Client: My target is a DUF892 family protein from Mycobacterium, possibly a single domain of it: MVMTDPVSAPSDEAVRLWVESYQGEVLGEAYFAGMAKRVTDPVLREKVDLLRCLERSTKELLEPVIKRLGVAAEPDQAILDAAGNVADVEYLPMLQTFATAAAEYLGRYTRLRKLVEPSDAAIVDQLIAHELAFELFARRELAGDSDDSTEPIRALSHVTC

My starting design is a 92-residue minibinder: GFIRELSEEEEKLNIQAIIDWLKENVKKVSEELFKYVFLILISSPLITGKPAGTPELEEEKEKLYKLYKKIDKNDAKAKIELLDILEKRLNA

Backbone model:
């Protein structure tokens, strides 16, 4: 690679994975924002607010990539509203569902890691770190080991609450 | 929720990619993370060869988990050999 050569365009698969990643974070932020309004226990609400912050921070990490790709990636307002208004989801069942989803996103991000140019590798490494931190958080919470469950998320370098 | 359903081909690619990543990062991931990612892998019908939600899958998962319990958790080569076993099953 020479410094003056144009950057190769990403494959269609890479573009799809980038867009799906961004959309997952946008919808995740809306979901946890809505859940925070429904949760009455202030300790649980603080943890849900941390999850909202995690989703927003990772969404913001991806915004420059989405802008560079020049693609329409914003979800419809109706889909955003639906994500923010999911009713009757209890905290621990939510964690179980999202822990399963995090595993699937881990697969997508490790595939994306194989596809990106070196200049984007650090961003994808942060996506992988996001999913692993969430998995640790969720598994510790599900096991009842909640005293230090949030540390993996708070330690992520891109997370700003 | 937020994830479109994956085809079986895509599920296989996902599982392969996770195995590859974990081998490449075996010295950097904590034992706790390795355990949870390993548990994710052995829960897959593509690894166990048994249908999801059946006692047969749980029995096979337990056999594979016993292999993890026997290794020296500080031995990166042993972890890679364990992942090679899973990869062989995936591609069987």
């Amino acid at each position: 690679m020479v410094m003056t050569d144009p950057v190769s365009a990403p494959s269609d698969e890479a573009v799809r994975l980038w867009v799906e990643s961004y959309q997952g974070e946008v919808l995740g932020e809306a979901y946890f924002a809505g859940m925070a309004k429904r949760v009455t226990d202030p300790v649980l609400r603080e943890k849900v607010d941390l999850l909202r912050c995690l989703e927003r921070s990772t969404k913001e990490l991806l915004e420059p990539v989405i802008k560079r790709l020049g693609v329409a990636a914003e979800p419809d307002q109706a889909i955003l509203d639906a994500a923010g208004n999911v009713a009757d989801v209890e905290y621990l069942p939510m964690l179980q569902t999202f822990a399963t989803a995090a595993a699937e996103y881990l697969g997508r991000y490790t595939r994306l890691r194989k596809l990106v140019e070196p200049s984007d590798a650090a961003i994808v490494d942060q996506l992988i770190a996001h999913e692993l931190a969430f998995e640790l958080f969720a598994r510790r919470e599900l096991a009842g080991d909640s005293d230090d469950s949030t540390e993996p998320i708070r330690a992520l370098s891109h997370v700003t609450c | 929720g937020f994830i479109r359903e994956l085809s079986e081909e895509e599920e296989k690619l996902n599982i392969q990619a996770i195995i590859d990543w974990l081998k490449e990062n075996v010295k950097k991931v904590s034992e706790e993370l390795f355990k949870y990612v390993f548990l994710i892998l052995i829960s897959s019908p593509l690894i166990t060869g048994k249908p999801a939600g059946t006692p047969e899958l749980e029995e096979e998962k337990e056999k594979l988990y016993k292999l993890y319990k026997k290794i020296d958790k500080n031995d990166a080569k042993a972890k890679i050999e364990l992942l090679d076993i899973l990869e062989k099953r995936l591609n069987a």

How does it sit on the target?

Consultant: All structures and outcomes here are computational predictions, assessed at the interface, rather than measurements. The binder's opening loop lays Phe2 against target Leu27, Tyr31 and Phe98. Its first helix follows the target from Leu106 to Lys114, and its second helix meets target Leu132, Leu136, Arg139 and Arg140. This design is the initial parent sequence, the best so far, against which a variant is judged.

Client: What does Asn14→Glu do in the binder's first helix?

Consultant: Asn14 rests against target Gly107 and Arg111 and hydrogen-bonds to that arginine. The mutation is predicted to be severely damaging. No reliable binding arrangement emerges, so I can only infer that asparagine's particular fit matters more than offering the arginine an opposite charge.

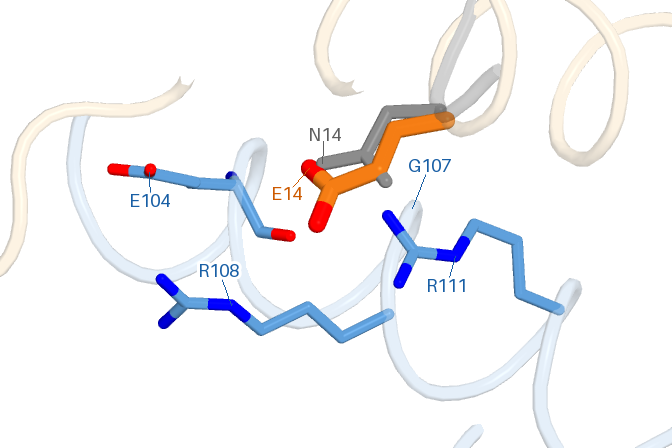
Asn14→Glu overlaid on the parent's pose, with the old side chain gray, the new one orange, and target Glu104, Gly107, Arg108 and Arg111 blue. Here and below, any dashes link polar atoms that lie close in one sampled model; the discussion ignores those that don't recur across predictions.

Client: And Glu10→Met, a turn earlier?

Consultant: Glu10 only grazes target Arg111. This variant is far inferior by the score and cannot be placed with confidence. So light a contact hardly explains that, although a negative charge may suit this arginine-rich surface.

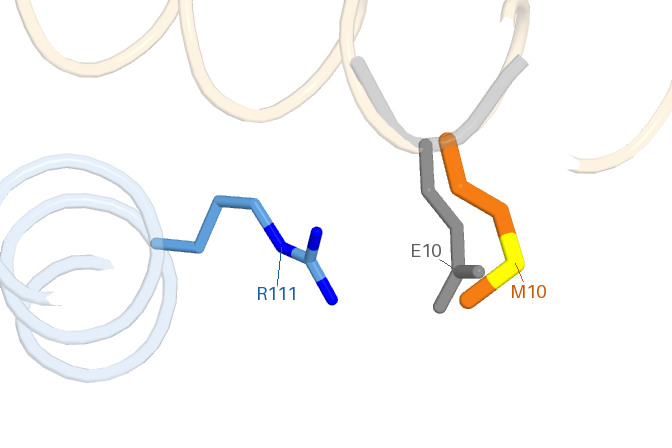
Glu10→Met overlaid on the parent's pose, beside target Arg111.

Client: What about Phe2→Lys?

Consultant: The Phe2 ring sits among target Leu27, Tyr31 and Phe98. Lysine is predicted to be very damaging, leaving no dependable pose. A charged, flexible chain is probably a poor substitute in that greasy patch.

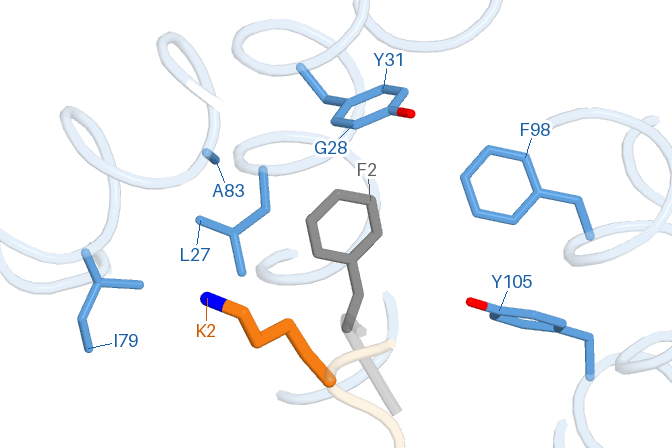
Phe2→Lys among target residues including Leu27, Tyr31 and Phe98.

Client: How does Ile3→Pro fare?

Consultant: In the opening loop, Ile3 contacts target Ala101, Glu104, Tyr105 and Arg108. The proline variant is far superior by the score and becomes the parent sequence. Pro3 lies against target Thr97, Phe98 and Ala101, while binder Phe2 gains a backbone-to-backbone hydrogen bond with target Gly24. Binder Arg4 escapes the like charge of target Arg16, though it loses its salt bridge to target Glu20 and trades a hydrogen bond with target Arg108 for packing. Proline restricts the backbone, which may hold the loop in a shape that seats Phe2 better.

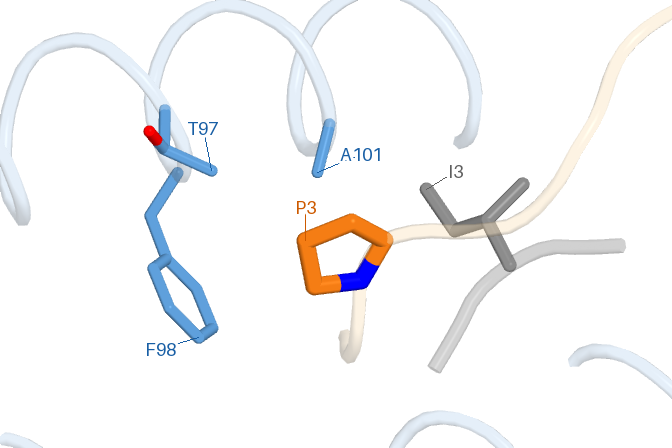
Ile3→Pro near target Thr97, Phe98 and Ala101, with the old binder overlaid on the new pose.

Client: What happens with Leu33→Ser in the second helix?

Consultant: Leu33 leans on target Leu132 and Leu136. The mutation is predicted to be advantageous and joins the parent sequence. Ser33 only brushes those leucines, while binder Ile18 gains a backbone hydrogen bond to target Thr110. Less bulk here may let the neighboring helix settle against the target.

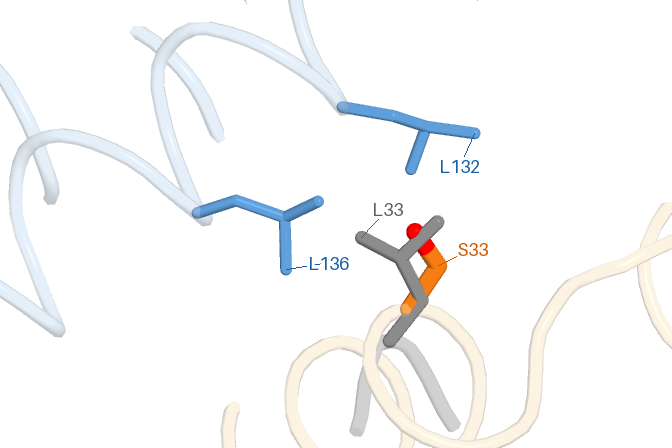
Leu33→Ser beside target Leu132 and Leu136.

Client: And Gly1→His + Glu5→Val + Trp21→Ile?

Consultant: Gly1 lightly touches target residues including Gly24, Glu55 and Tyr105, and Glu5 skims target Arg108. Trp21 lies across target Thr110, Ile128 and Leu132. By the score the combination is far inferior, with no trustworthy pose. Crowding at the chain's tip or loss of the large ring could be responsible, but the effects cannot be separated.

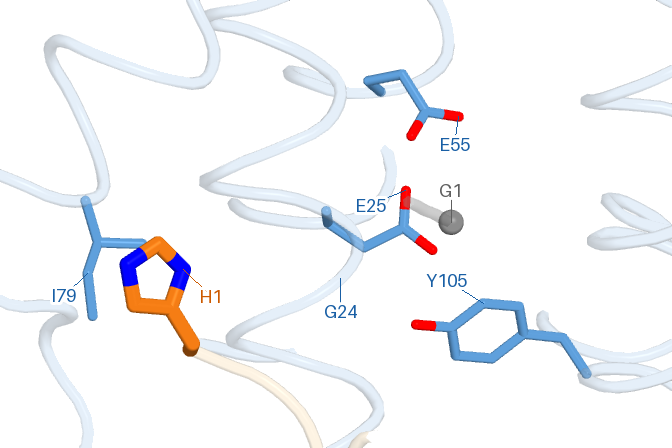
Gly1→His overlaid on the parent's pose, near target Gly24, Glu25, Glu55 and Tyr105.

Client: What does Ile18→Tyr do?

Consultant: Ile18 covers target Leu106 and Gly107, with that backbone bond to Thr110. Tyrosine is predicted to be strongly damaging. Of those contacts it keeps only Leu106. Despite some gains elsewhere, binder Asn14 loses a hydrogen bond to the backbone of target Glu104, and binder Glu10 loses a salt bridge to target Arg108. The ring is probably too large for such closely set helices.

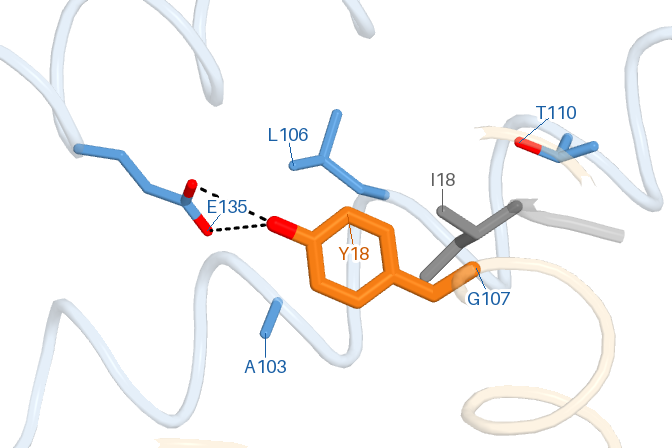
Ile18→Tyr with target residues including Leu106, Gly107 and Thr110.

Client: How about Ser33→Ala?

Consultant: Ser33 has only faint contact with target Leu132 and Leu136. Alanine is predicted to be tolerated, with essentially no change, so the parent sequence keeps serine. Ala33 just reaches target Leu136. This suggests that serine's advantage over leucine comes from its small size more than its hydroxyl.

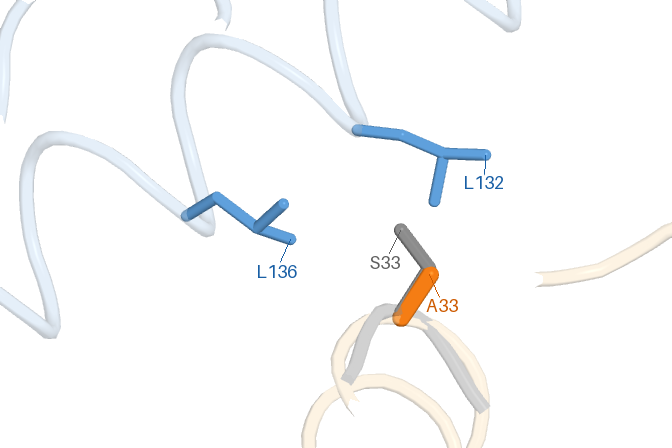
Ser33→Ala beside target Leu132 and Leu136.

Client: And Ala17→Glu, in the first helix?

Consultant: Ala17 nestles against target Thr110 and Arg111. This variant is much inferior by the score. Glu17 forms a salt bridge with target Lys114 but leaves Thr110, and the bonds from binder Ile18 to target Thr110 and from binder Glu10 to target Arg108 disappear. The new charge pair apparently cannot repay the disturbance from a longer side chain.

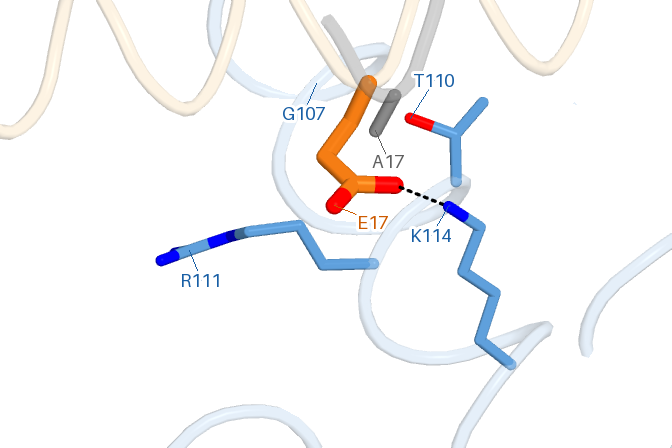
Ala17→Glu with target Gly107, Thr110, Arg111 and Lys114.

Client: What of Gly1→His + Glu10→Tyr + Leu13→Gln?

Consultant: Gly1 has its light contacts around target Gly24 and Glu55. In this parent sequence, Glu10 forms salt bridges with target Arg108 and Arg111, though it is near the like-charged target Glu20. Leu13 rests on target Arg111. Together the mutations are predicted to be highly damaging, and the binder's placement is uncertain. Losing the salt bridges is a plausible cause, consistent with Glu10→Met, but the other mutations may contribute.

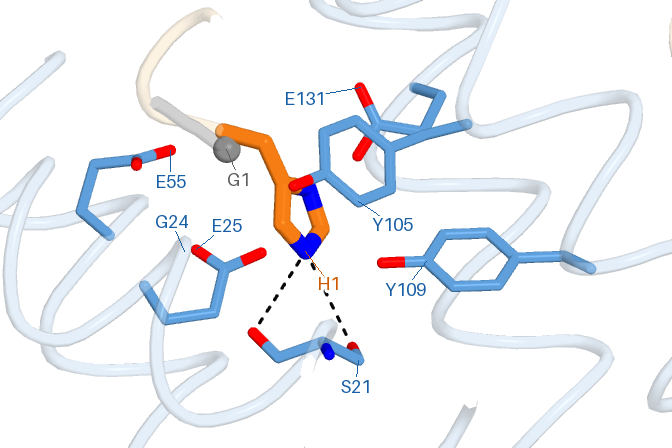
Gly1→His among target residues including Gly24, Glu55, Tyr105 and Glu131.

Client: What does Lys66→Gln do?

Consultant: Lys66, in the binder's third helix, has no lasting contact with the target. The variant is about level by the score, and the parent sequence stays. Glutamine makes no steady contact either, which probably explains the indifference.

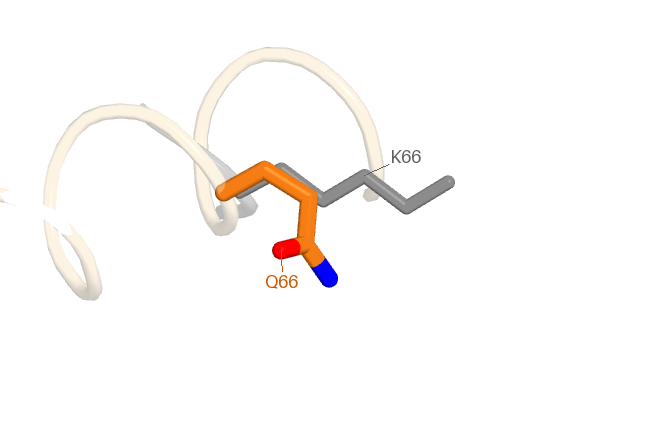
Lys66→Gln, with no target residue close enough to draw.

Client: And Pro3→Ile + Arg4→Lys + Tyr36→Phe?

Consultant: Pro3 meets target Thr97, Phe98 and Ala101, Arg4 lies along target Glu20 and Arg108, and Tyr36 covers target Leu136 and Arg139. This set is far inferior by the score. The binder adopts a different pose, with Ile3 against target Arg38 and Val89, and Phe36 in the patch that binder Phe2 otherwise occupies. Undoing the favorable proline may contribute, but no single mutation can be blamed.

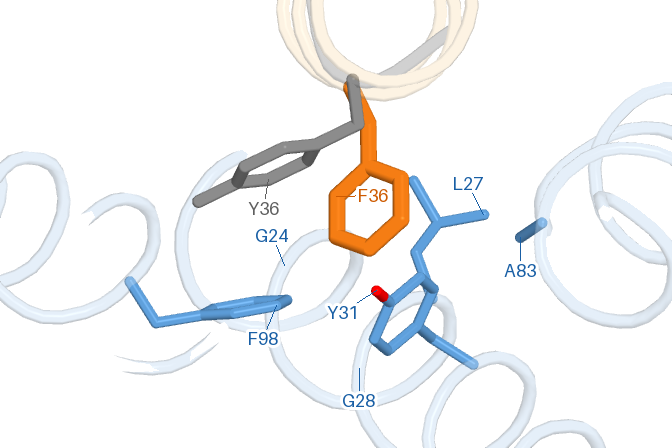
Tyr36→Phe near target Leu27, Tyr31 and Phe98, with the old binder overlaid on the new pose.

Client: How does Asp20→Thr compare?

Consultant: Asp20, on the first helix, makes a salt bridge with target Lys114. Threonine is predicted to be tolerated, with no real gain, and is not carried forward. It scarcely reaches the lysine, but binder Glu24 takes over the salt bridge, which likely compensates.

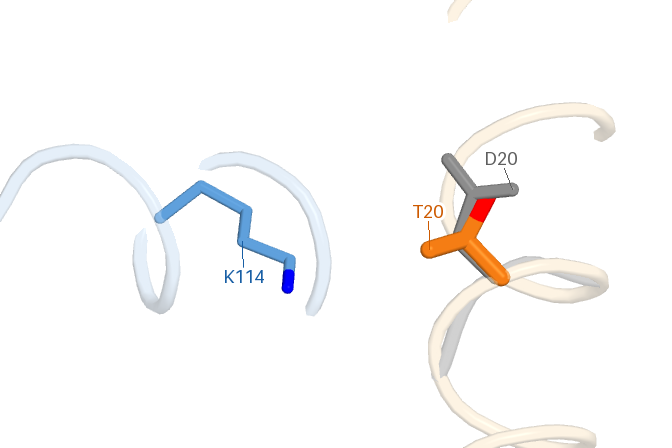
Asp20→Thr beside target Lys114.

Client: What about Leu6→Ile + Glu32→Gln + Tyr36→Gln?

Consultant: Leu6 touches target Glu104. Glu32 contacts target Leu136 and pairs with target Arg140, while Tyr36 lies over target Leu136 and Arg139. The variant is superior by the score and becomes the parent sequence. Ile6 keeps the same contact, Gln32 hydrogen-bonds to target Arg140, and Gln36 hydrogen-bonds to target Glu135 and the backbone of target Leu132. Binder Leu39 picks up target Arg139, while binder Trp21, Val37 and Ile40 give up some packing. The new polar bonds may outweigh those losses, though the credit belongs to the set.

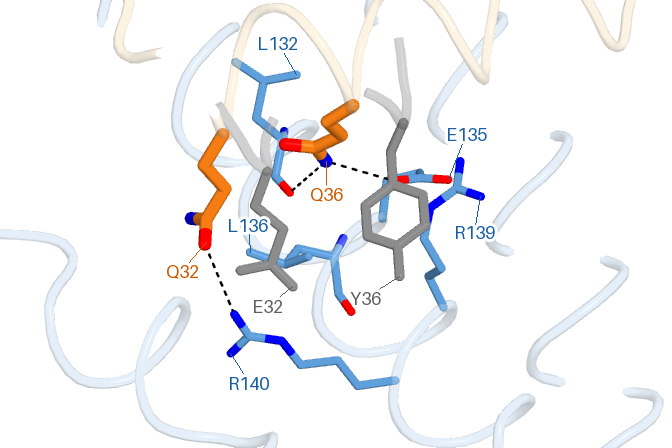
Tyr36→Gln + Glu32→Gln with target Leu132, Glu135, Leu136, Arg139 and Arg140.

Client: And Asn14→Ser?

Consultant: Here Asn14 sits on target Gly107 and hydrogen-bonds to both target Arg111 and the backbone of target Glu104. Serine is predicted to be very damaging. It keeps the Gly107 and Arg111 contacts but loses the backbone bond, and binder Glu10 loses its bridge to target Arg108. Asparagine's amide probably links both partners, whereas serine is too short and glutamate cannot donate a hydrogen bond.

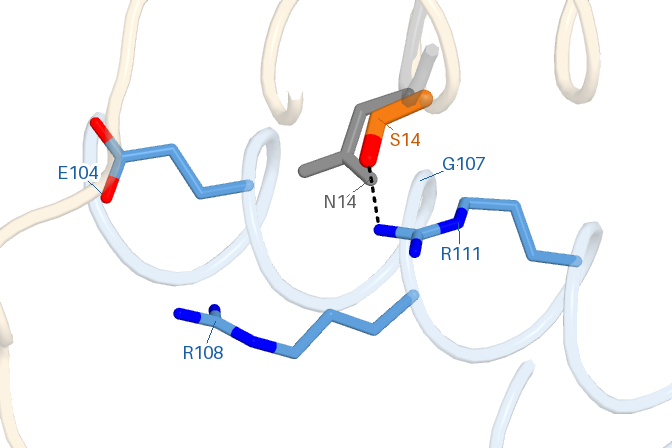
Asn14→Ser with target Glu104, Gly107, Arg108 and Arg111.

Client: Which design is best overall?

Consultant: The one carrying Ile3→Pro + Leu6→Ile + Glu32→Gln + Leu33→Ser + Tyr36→Gln. It is far superior to the start by the score, and its interface is predicted with confidence.

Its sequence is: GFPREISEEEEKLNIQAIIDWLKENVKKVSEQSFKQVFLILISSPLITGKPAGTPELEEEKEKLYKLYKKIDKNDAKAKIELLDILEKRLNA

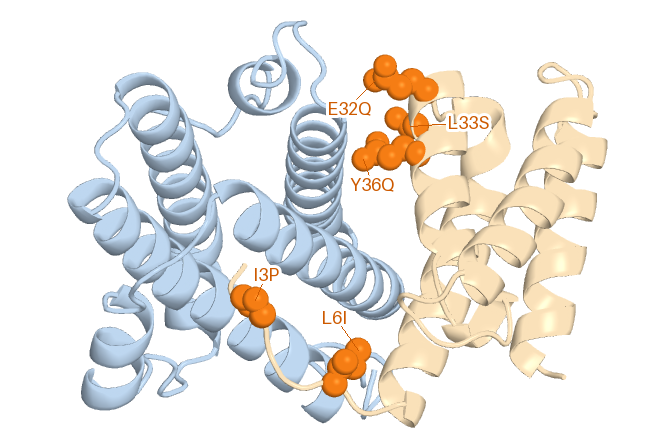
The whole final complex, with the target pale blue, the binder pale orange, and side chains that differ from the start as orange spheres.

Client: So what does this target want from a binder?

Consultant: In the binder's loop, the predictions favor an aromatic ring at position 2 against target Leu27 and Tyr31, followed by proline. Along the first helix they favor Glu10 facing target Arg108 and Arg111, Asn14 for its hydrogen bonds, and compact nonpolar residues at 17 and 18. Binder Trp21 covers target Thr110 and Ile128, though its contribution is never isolated. On the second helix they favor a small residue at 33 and, as a set with Ile6, glutamines at 32 and 36 facing target Arg140 and Glu135. Binder positions 20 and 66 appear more forgiving.

They argue against putting charge into the greasy patch, removing the acid at 10, swapping the amide at 14, or adding bulk at 17 or 18, even when a new salt bridge comes with it.